A nanobody against the copper resistance protein CopC

We start with a 119-residue nanobody that lies across the strands of CopC from Marinomonas sp., touching it with all three CDR loops and part of its framework.

The target sequence is: MMSQAERVEMHFKAPVKLVSLKVVPEGGAPLPLSIDRSAPATEHIMVKLPQLTPNNYTVHWKAMGTDGHMMNGSYGFMQH

The starting nanobody is: EVQLVESGGGLVQPGGSLRLSCAASGRISGIKDMGWFRQAPGQEREFVALINVKLGLADYSDSAKGRFTISRDNAKNTVYLQMNSLKPEDTGVYFCAAIIKDGPSNTYWGQGTQVTVSS

This is the structural model for those sequences.
Amino acid sequence: MMSQAERVEMHFKAPVKLVSLKVVPEGGAPLPLSIDRSAPATEHIMVKLPQLTPNNYTVHWKAMGTDGHMMNGSYGFMQH
Amino acid sequence: EVQLVESGGGLVQPGGSLRLSCAASGRISGIKDMGWFRQAPGQEREFVALINVKLGLADYSDSAKGRFTISRDNAKNTVYLQMNSLKPEDTGVYFCAAIIKDGPSNTYWGQGTQVTVSS
């Protein structure tokens, strides 16, 4: 547990539904992830990750607010 | 500005197929992704499928996976949704969406095309 990334967590100022989440290792293909789209809109999104190999990873996300407004972003992290 | 025009909706029996089209025009050079959302009466708009314009990578909702296929014709700036094995729960208005990278995150929507799956 100590240095293993186990999930992606995102916090939003208003409730959203996650549309797309891709976690991409440097030099590799997006990881297989399951997104629970049946959940109601929420301000806190959490998605479990499979066991990661050591690498740099980029997270790409898209979400939709209850008003239909889309938002997207990306960020990186390193798994040792 | 981006204008999106959907077509291909209609009435079909359960198990049938439809192919939706969405043509983009205007200031299309900034479009990052194109795709489809749907809305049934009394429900929130829900994600169906999305395709990255540059890489061609597609993402599908759980309900669409295995039955629907999104594709894009870059020369015509048109995205398609091939819908097979249609079920009554697929009934709704299908909206084309274009997601833009310029400035704050922006999405353009089409007018919608009605899909009705009923015996």
């Amino acid at each position: 547990m100590m240095s293993q990334a186990e999930r992606v967590e995102m916090h939003f100022k208003a409730p959203v539904k996650l549309v797309s989440l891709k976690v991409v290792p440097e030099g590799g293909a997006p990881l297989p992830l399951s997104i629970d789209r049946s959940a109601p809109a929420t301000e806190h999104i959490m998605v479990k990750l499979p066991q990661l190999t050591p690498n740099n990873y980029t997270v790409h996300w898209k979400a939709m607010g209850t008003d239909g407004h889309m938002m997207n972003g990306s960020y990186g992290f390193m798994q040792h | 500005e981006v204008q999106l025009v959907e077509s291909g909706g209609g009435l079909v029996q359960p198990g049938g197929s439809l192919r939706l089209s969405c043509a983009a025009s205007g200031r299309i050079s900034g479009i990052k992704d194109m795709g489809w959302f749907r809305q049934a009466p009394g429900q929130e708009r829900e994600f169906v499928a999305l395709i990255n314009v540059k890489l061609g990578l597609a993402d599908y909702s759980d309900s669409a996976k295995g039955r629907f296929t999104i594709s894009r014709d870059n020369a015509k700036n048109t995205v398609y949704l091939q819908m097979n094995s249609l079920k009554p729960e697929d009934t709704g208005v299908y909206f084309c969406a274009a997601i833009i990278k310029d400035g704050p995150s922006n999405t353009y929507w089409g007018q919608g095309t009605q899909v009705t799956v009923s015996s």

All structures and binding outcomes here are computed, with no experiment behind them. Numbering runs sequentially along each chain rather than by an antibody scheme.

The binder's Asp33, in CDR1, forms a salt bridge with target Lys62, which binder Leu50 and Ile99 also lean against. In CDR2, Asp59 pairs with target Lys22 and Arg37 and hydrogen-bonds to Ser20. Framework Phe37 and Phe47 together cover target Val19, Met64 and Met70. Each round mutates the best binder so far, which we call the reference.

We begin with T107S, for which predicted binding is steady. This CDR3 residue rests on target Met70 as either threonine or serine, so the methyl group seems dispensable. The reference stays.

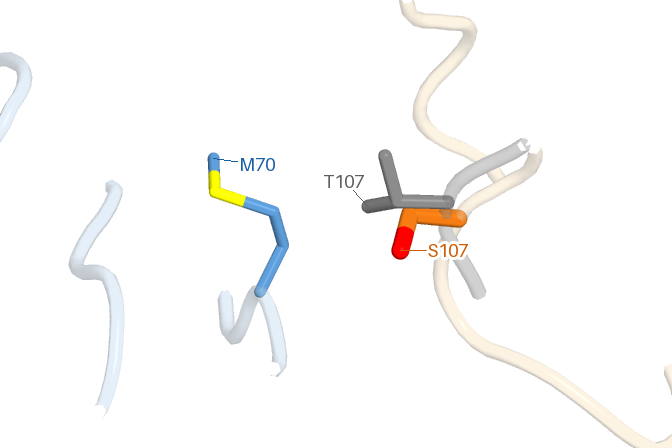
T107S beside target Met70, with the old side chain gray, the new one orange and the target blue. In every panel, a dashed line is a polar contact in that particular model; the discussion ignores those that don't recur across predictions.

K32L, in CDR1, brings no real departure from the reference in modelled affinity. Lysine and leucine both merely graze target Asn72, and we keep lysine.

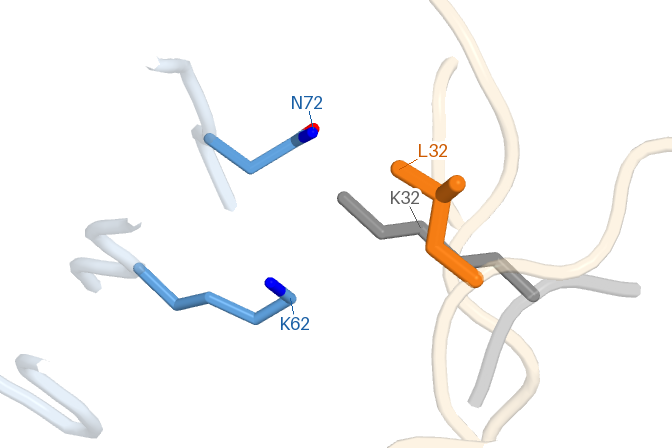
K32L beside target Lys62 and Asn72.

With D59Y, expected affinity is severely compromised. Tyrosine removes the charge that paired with target Lys22 and Arg37 and adds a bulky ring. Either could be responsible, but the variant has no reliable pose to inspect.

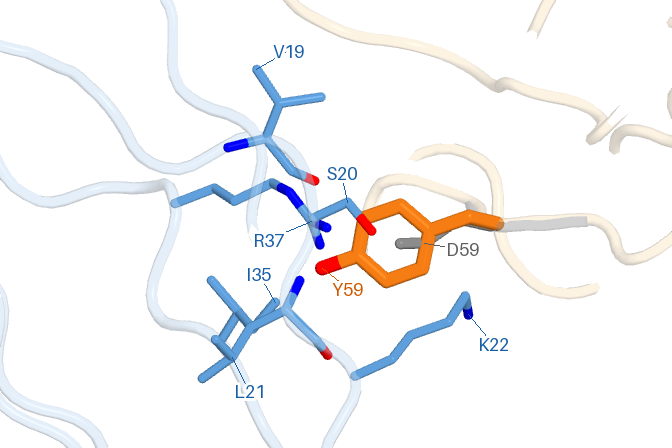
D59Y laid onto the reference pose, near target Ser20, Lys22 and Arg37.

For D33N/I99R/T107R, predicted binding is much lower. The binder cannot be placed with confidence. Losing an acid and adding arginines near target Lys62 plausibly turns attraction into repulsion, though we cannot separate the mutations.

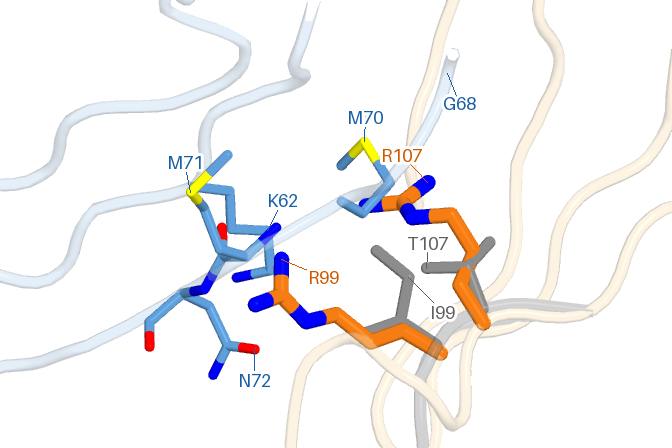
I99R/T107R laid onto the reference pose, near target Lys62 and Met70.

D33R alone brings a steep decline from the reference in computed affinity. Again the pose is uncertain. A positive side chain replaces the salt-bridge partner of target Lys62, which suggests that the acid matters here.

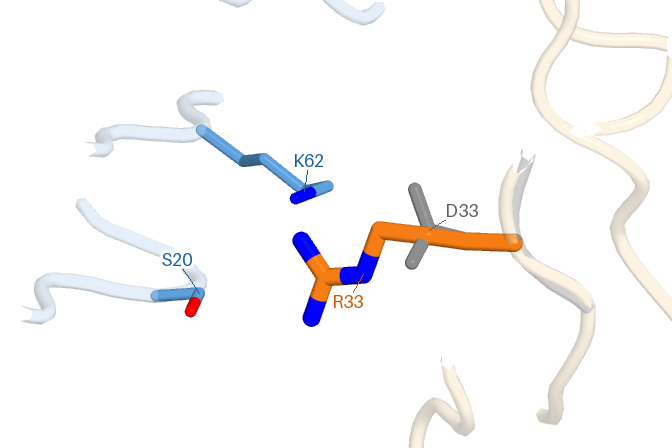
D33R laid onto the reference pose, near target Ser20 and Lys62.

With L50A/D59H/I99Y, modelled affinity is badly compromised, and no dependable pose emerges. The binder loses its charge at 59, while one neighbour of target Lys62 shrinks and another grows. Any of these could hurt. Our reference is still the starting design.

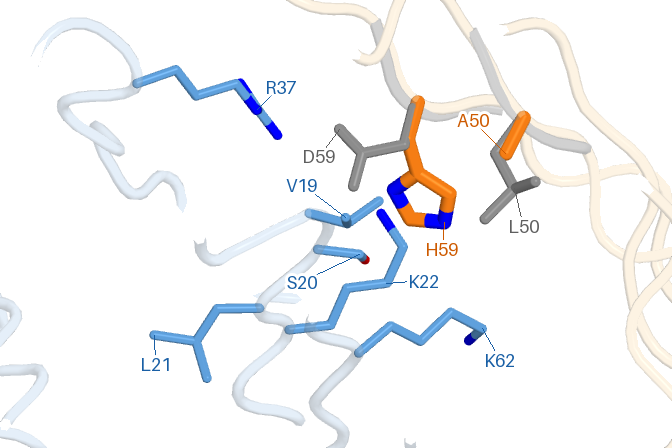
L50A/D59H laid onto the reference pose, near target Lys22, Arg37 and Lys62.

For T107D, predicted binding is higher. Threonine only rested on target Met70. Aspartate keeps that contact, lies against His69, and hydrogen-bonds to both His69 and the Met70 backbone. A carboxylate can accept hydrogen bonds through both oxygens, which probably suits this stretch of strand. Elsewhere, binder Arg45 reaches the backbone of target Gly68. This becomes the reference.

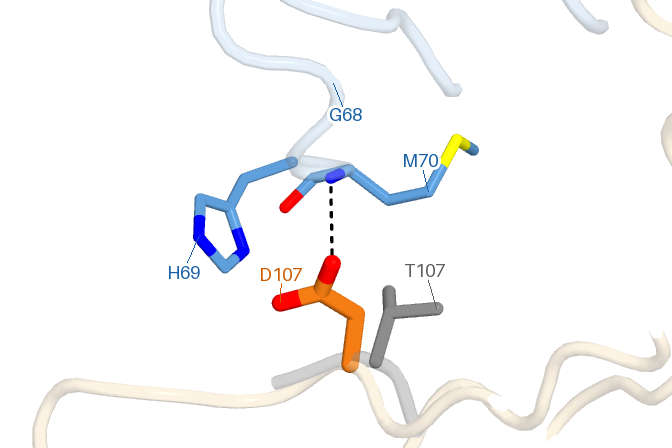
T107D beside target Gly68, His69 and Met70.

A58W/I99L/D102P improves on that reference in computed affinity. Where alanine grazed target Lys22, Trp58 hydrogen-bonds to it through its own backbone. Leu99 keeps isoleucine's contacts with target Lys62 and Met70, and Pro102 settles on target Gly73, where aspartate had no lasting partner. Proline may also stiffen CDR3, but no single mutation can take the credit. We carry all three forward.

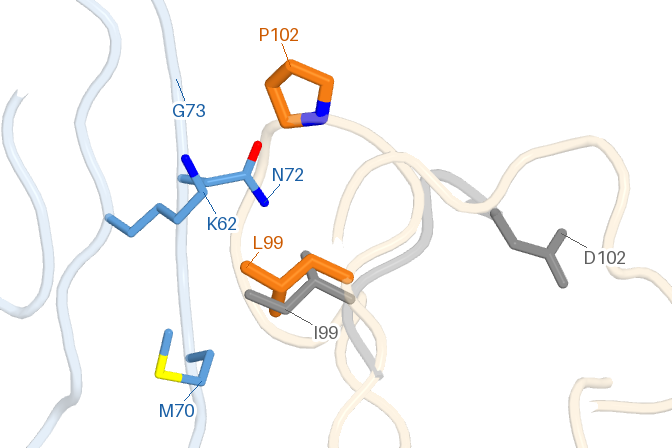
I99L/D102P beside target Lys62, Met70 and Gly73.

With P102Q/P104V/D107Y, expected affinity is heavily compromised. Tyr107 still lies against target His69 and Met70 but lacks aspartate's hydrogen bonds. Gln102 gives up target Gly73, and position 104 remains marginal. The lost bonds are a likely cause, perhaps along with a looser loop.

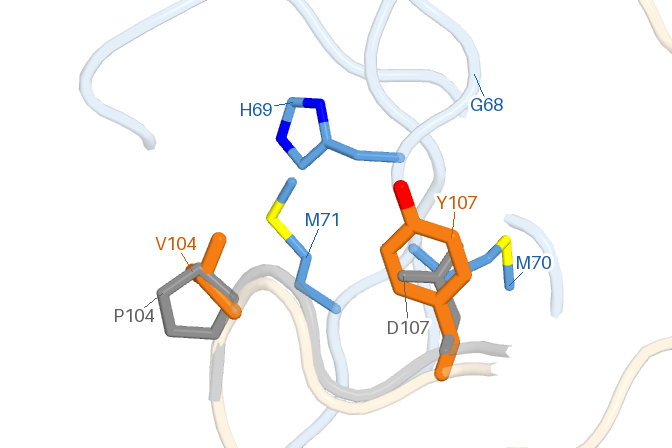
P104V/D107Y beside target His69, Met70 and Met71.

For L50V/L99F/D107S, predicted binding is far lower. Val50 still meets target Lys62, and Phe99 meets Lys62 and Met70, but Ser107 retains only the packing against Met70. The missing hydrogen bonds are again suspect, although the resized hydrophobic residues may also fit less well.

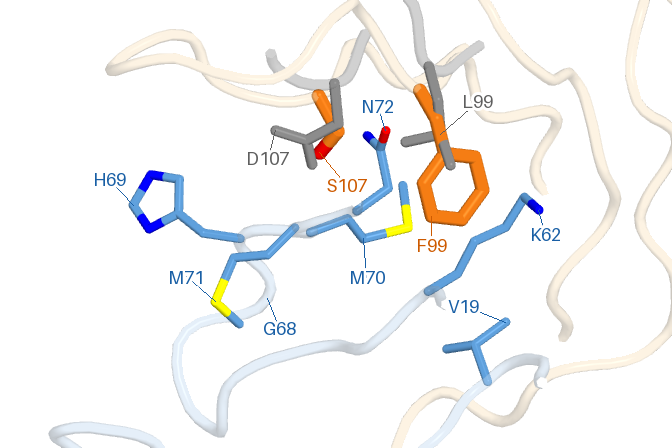
L99F/D107S beside target Lys62, His69 and Met70.

P104A leaves modelled affinity about level with the reference. Proline brushes target Met71, and alanine brushes Met70 and Met71, so neither appears to contribute much. We keep the reference.

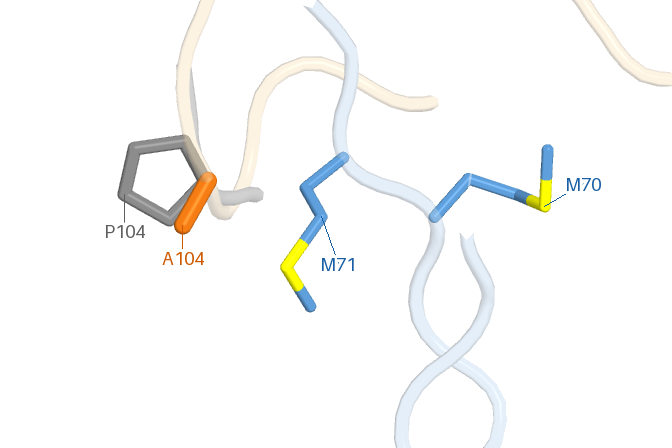
P104A beside target Met70 and Met71.

With L55Q/D59E/D107H, computed affinity is severely compromised. Gln55 loses a faint contact with target His60. Glu59 preserves the salt bridges, but neighbouring Trp58 loses its backbone bond to target Lys22, perhaps because the longer acid shifts CDR2. His107 touches target His69 and Met70 without aspartate's hydrogen bonds, so we cannot judge glutamate on its own.

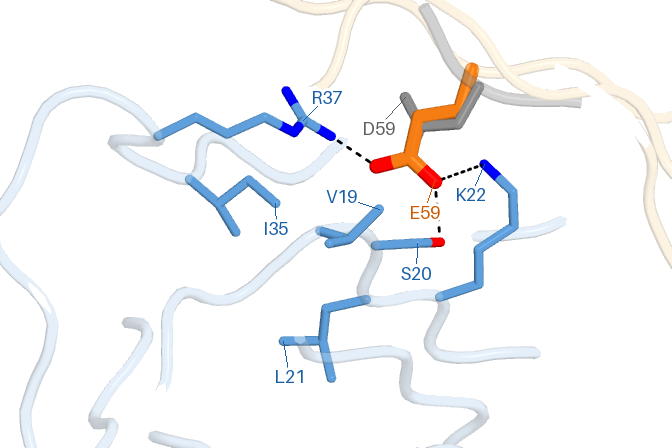
D59E beside target Ser20, Lys22 and Arg37.

For W58T/K101G/G103D, predicted binding is steady. Thr58 keeps the backbone bond to target Lys22, suggesting that this bond needs no tryptophan ring. Binder positions 101 and 103 lose their backbone bonds to target Asn72, and binder Glu44 loses its salt bridge with target Lys17. The contacts do not explain why this costs so little. The reference stands.

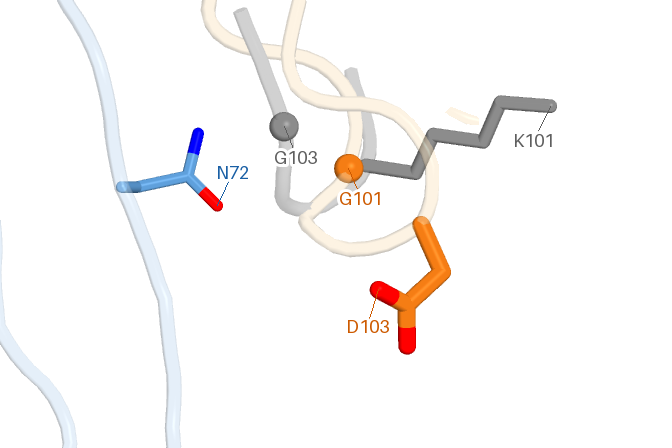
K101G/G103D near target Asn72, with the old binder laid onto the new pose.

L55G/G103P/P104A improves on the reference in expected affinity. Yet none of the new residues holds a steady contact: light touches on target His60 and Met71 disappear, as does the bond from position 103 to target Asn72. Instead, binder Leu57 now meets His60, and the backbone of binder Ile100 bonds to Asn72. The benefit may come from reshaped loops, even though binder Lys32 moves near the like-charged target Lys62. We adopt all three mutations.

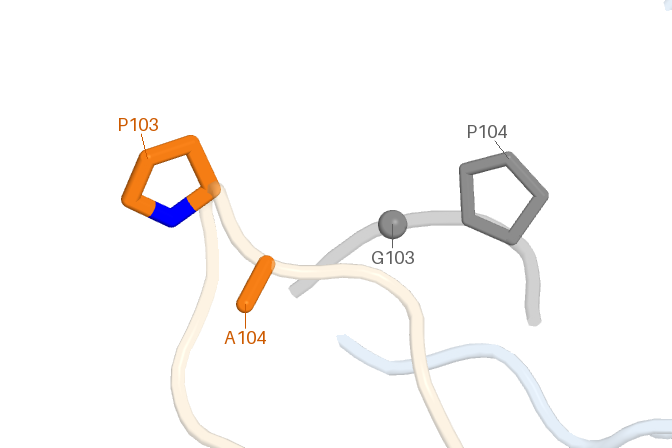
G103P/P104A, with the old binder laid onto the new pose.

With L99Y, modelled affinity is compromised. Tyrosine keeps leucine's contacts with target Lys62, Met70 and Asn72, adds Met71, and hydrogen-bonds to the Ala63 backbone. However, binder Phe37 loses its hold on Met70. The ring may disturb neighbouring packing by more than its new contacts repay.

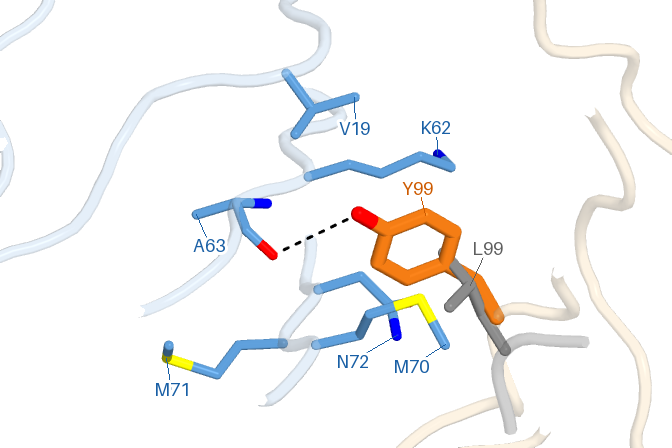
L99Y beside target Lys62, Ala63, Met70 and Asn72.

For L99F, predicted binding is much lower. Phenylalanine still meets target Lys62 and Met70 but loses Asn72. Binder Ile100 also loses its bond to Asn72, and Asp107 its packing against target His69. Both aromatic rings seem too bulky here, with tyrosine's hydrogen bond perhaps softening the penalty.

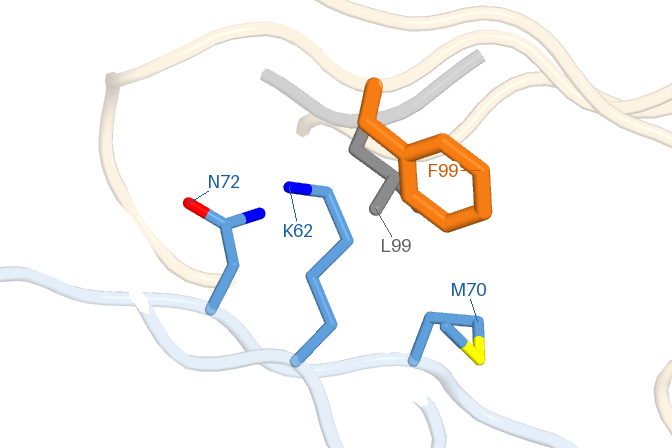
L99F beside target Lys62, Met70 and Asn72.

D33W/L57T/D107H brings a sharp decline from the reference in computed affinity. The binder sits differently: Trp33 leaves target Lys62 for Gly68 and Met70, Thr57 lets go of target Lys22 and His60, and His107 moves from target His69 and Met70 to Lys17. Removing two anchoring acids together plausibly undoes the original arrangement.

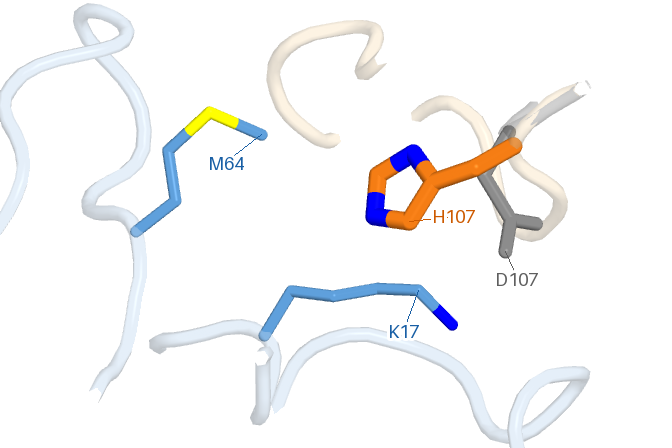
D107H near target Lys17 and Met64, with the old binder laid onto the new pose.

The best design overall therefore carries L55G/A58W/I99L/D102P/G103P/P104A/T107D. Its interface is modelled with confidence, and its predicted binding is far better than at the start.

Its sequence is: EVQLVESGGGLVQPGGSLRLSCAASGRISGIKDMGWFRQAPGQEREFVALINVKGGLWDYSDSAKGRFTISRDNAKNTVYLQMNSLKPEDTGVYFCAALIKPPASNDYWGQGTQVTVSS

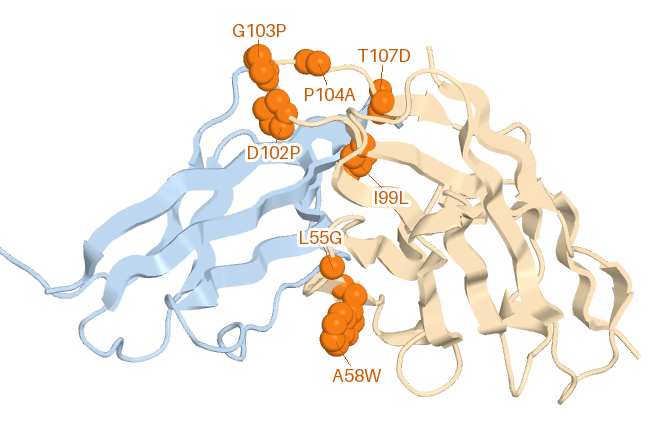
The final complex, with the target pale blue, the binder pale orange and side chains that differ from the start as orange spheres.

So what does CopC want from a binder? The predictions favor three well-placed aspartates: Asp33 against target Lys62, Asp59 against target Ser20, Lys22 and Arg37, and Asp107 bonding to target His69 and the Met70 backbone. Between them, they favor hydrophobic packing, with leucine at binder position 99 and framework Phe37, Phe47 and Trp109, never varied here, covering target Val19, Met64 and Met70.

They also favor backbone hydrogen bonds to target Lys22 and Asn72, and a CDR3 with prolines at 102 and 103, although those prolines arrive only alongside other mutations. Binder positions 32, 58 and 104 appear more forgiving. What the predictions advise against is a positive charge at 33, an aromatic ring at 59 or 99, and trading Asp107 for a side chain that packs without making its hydrogen bonds.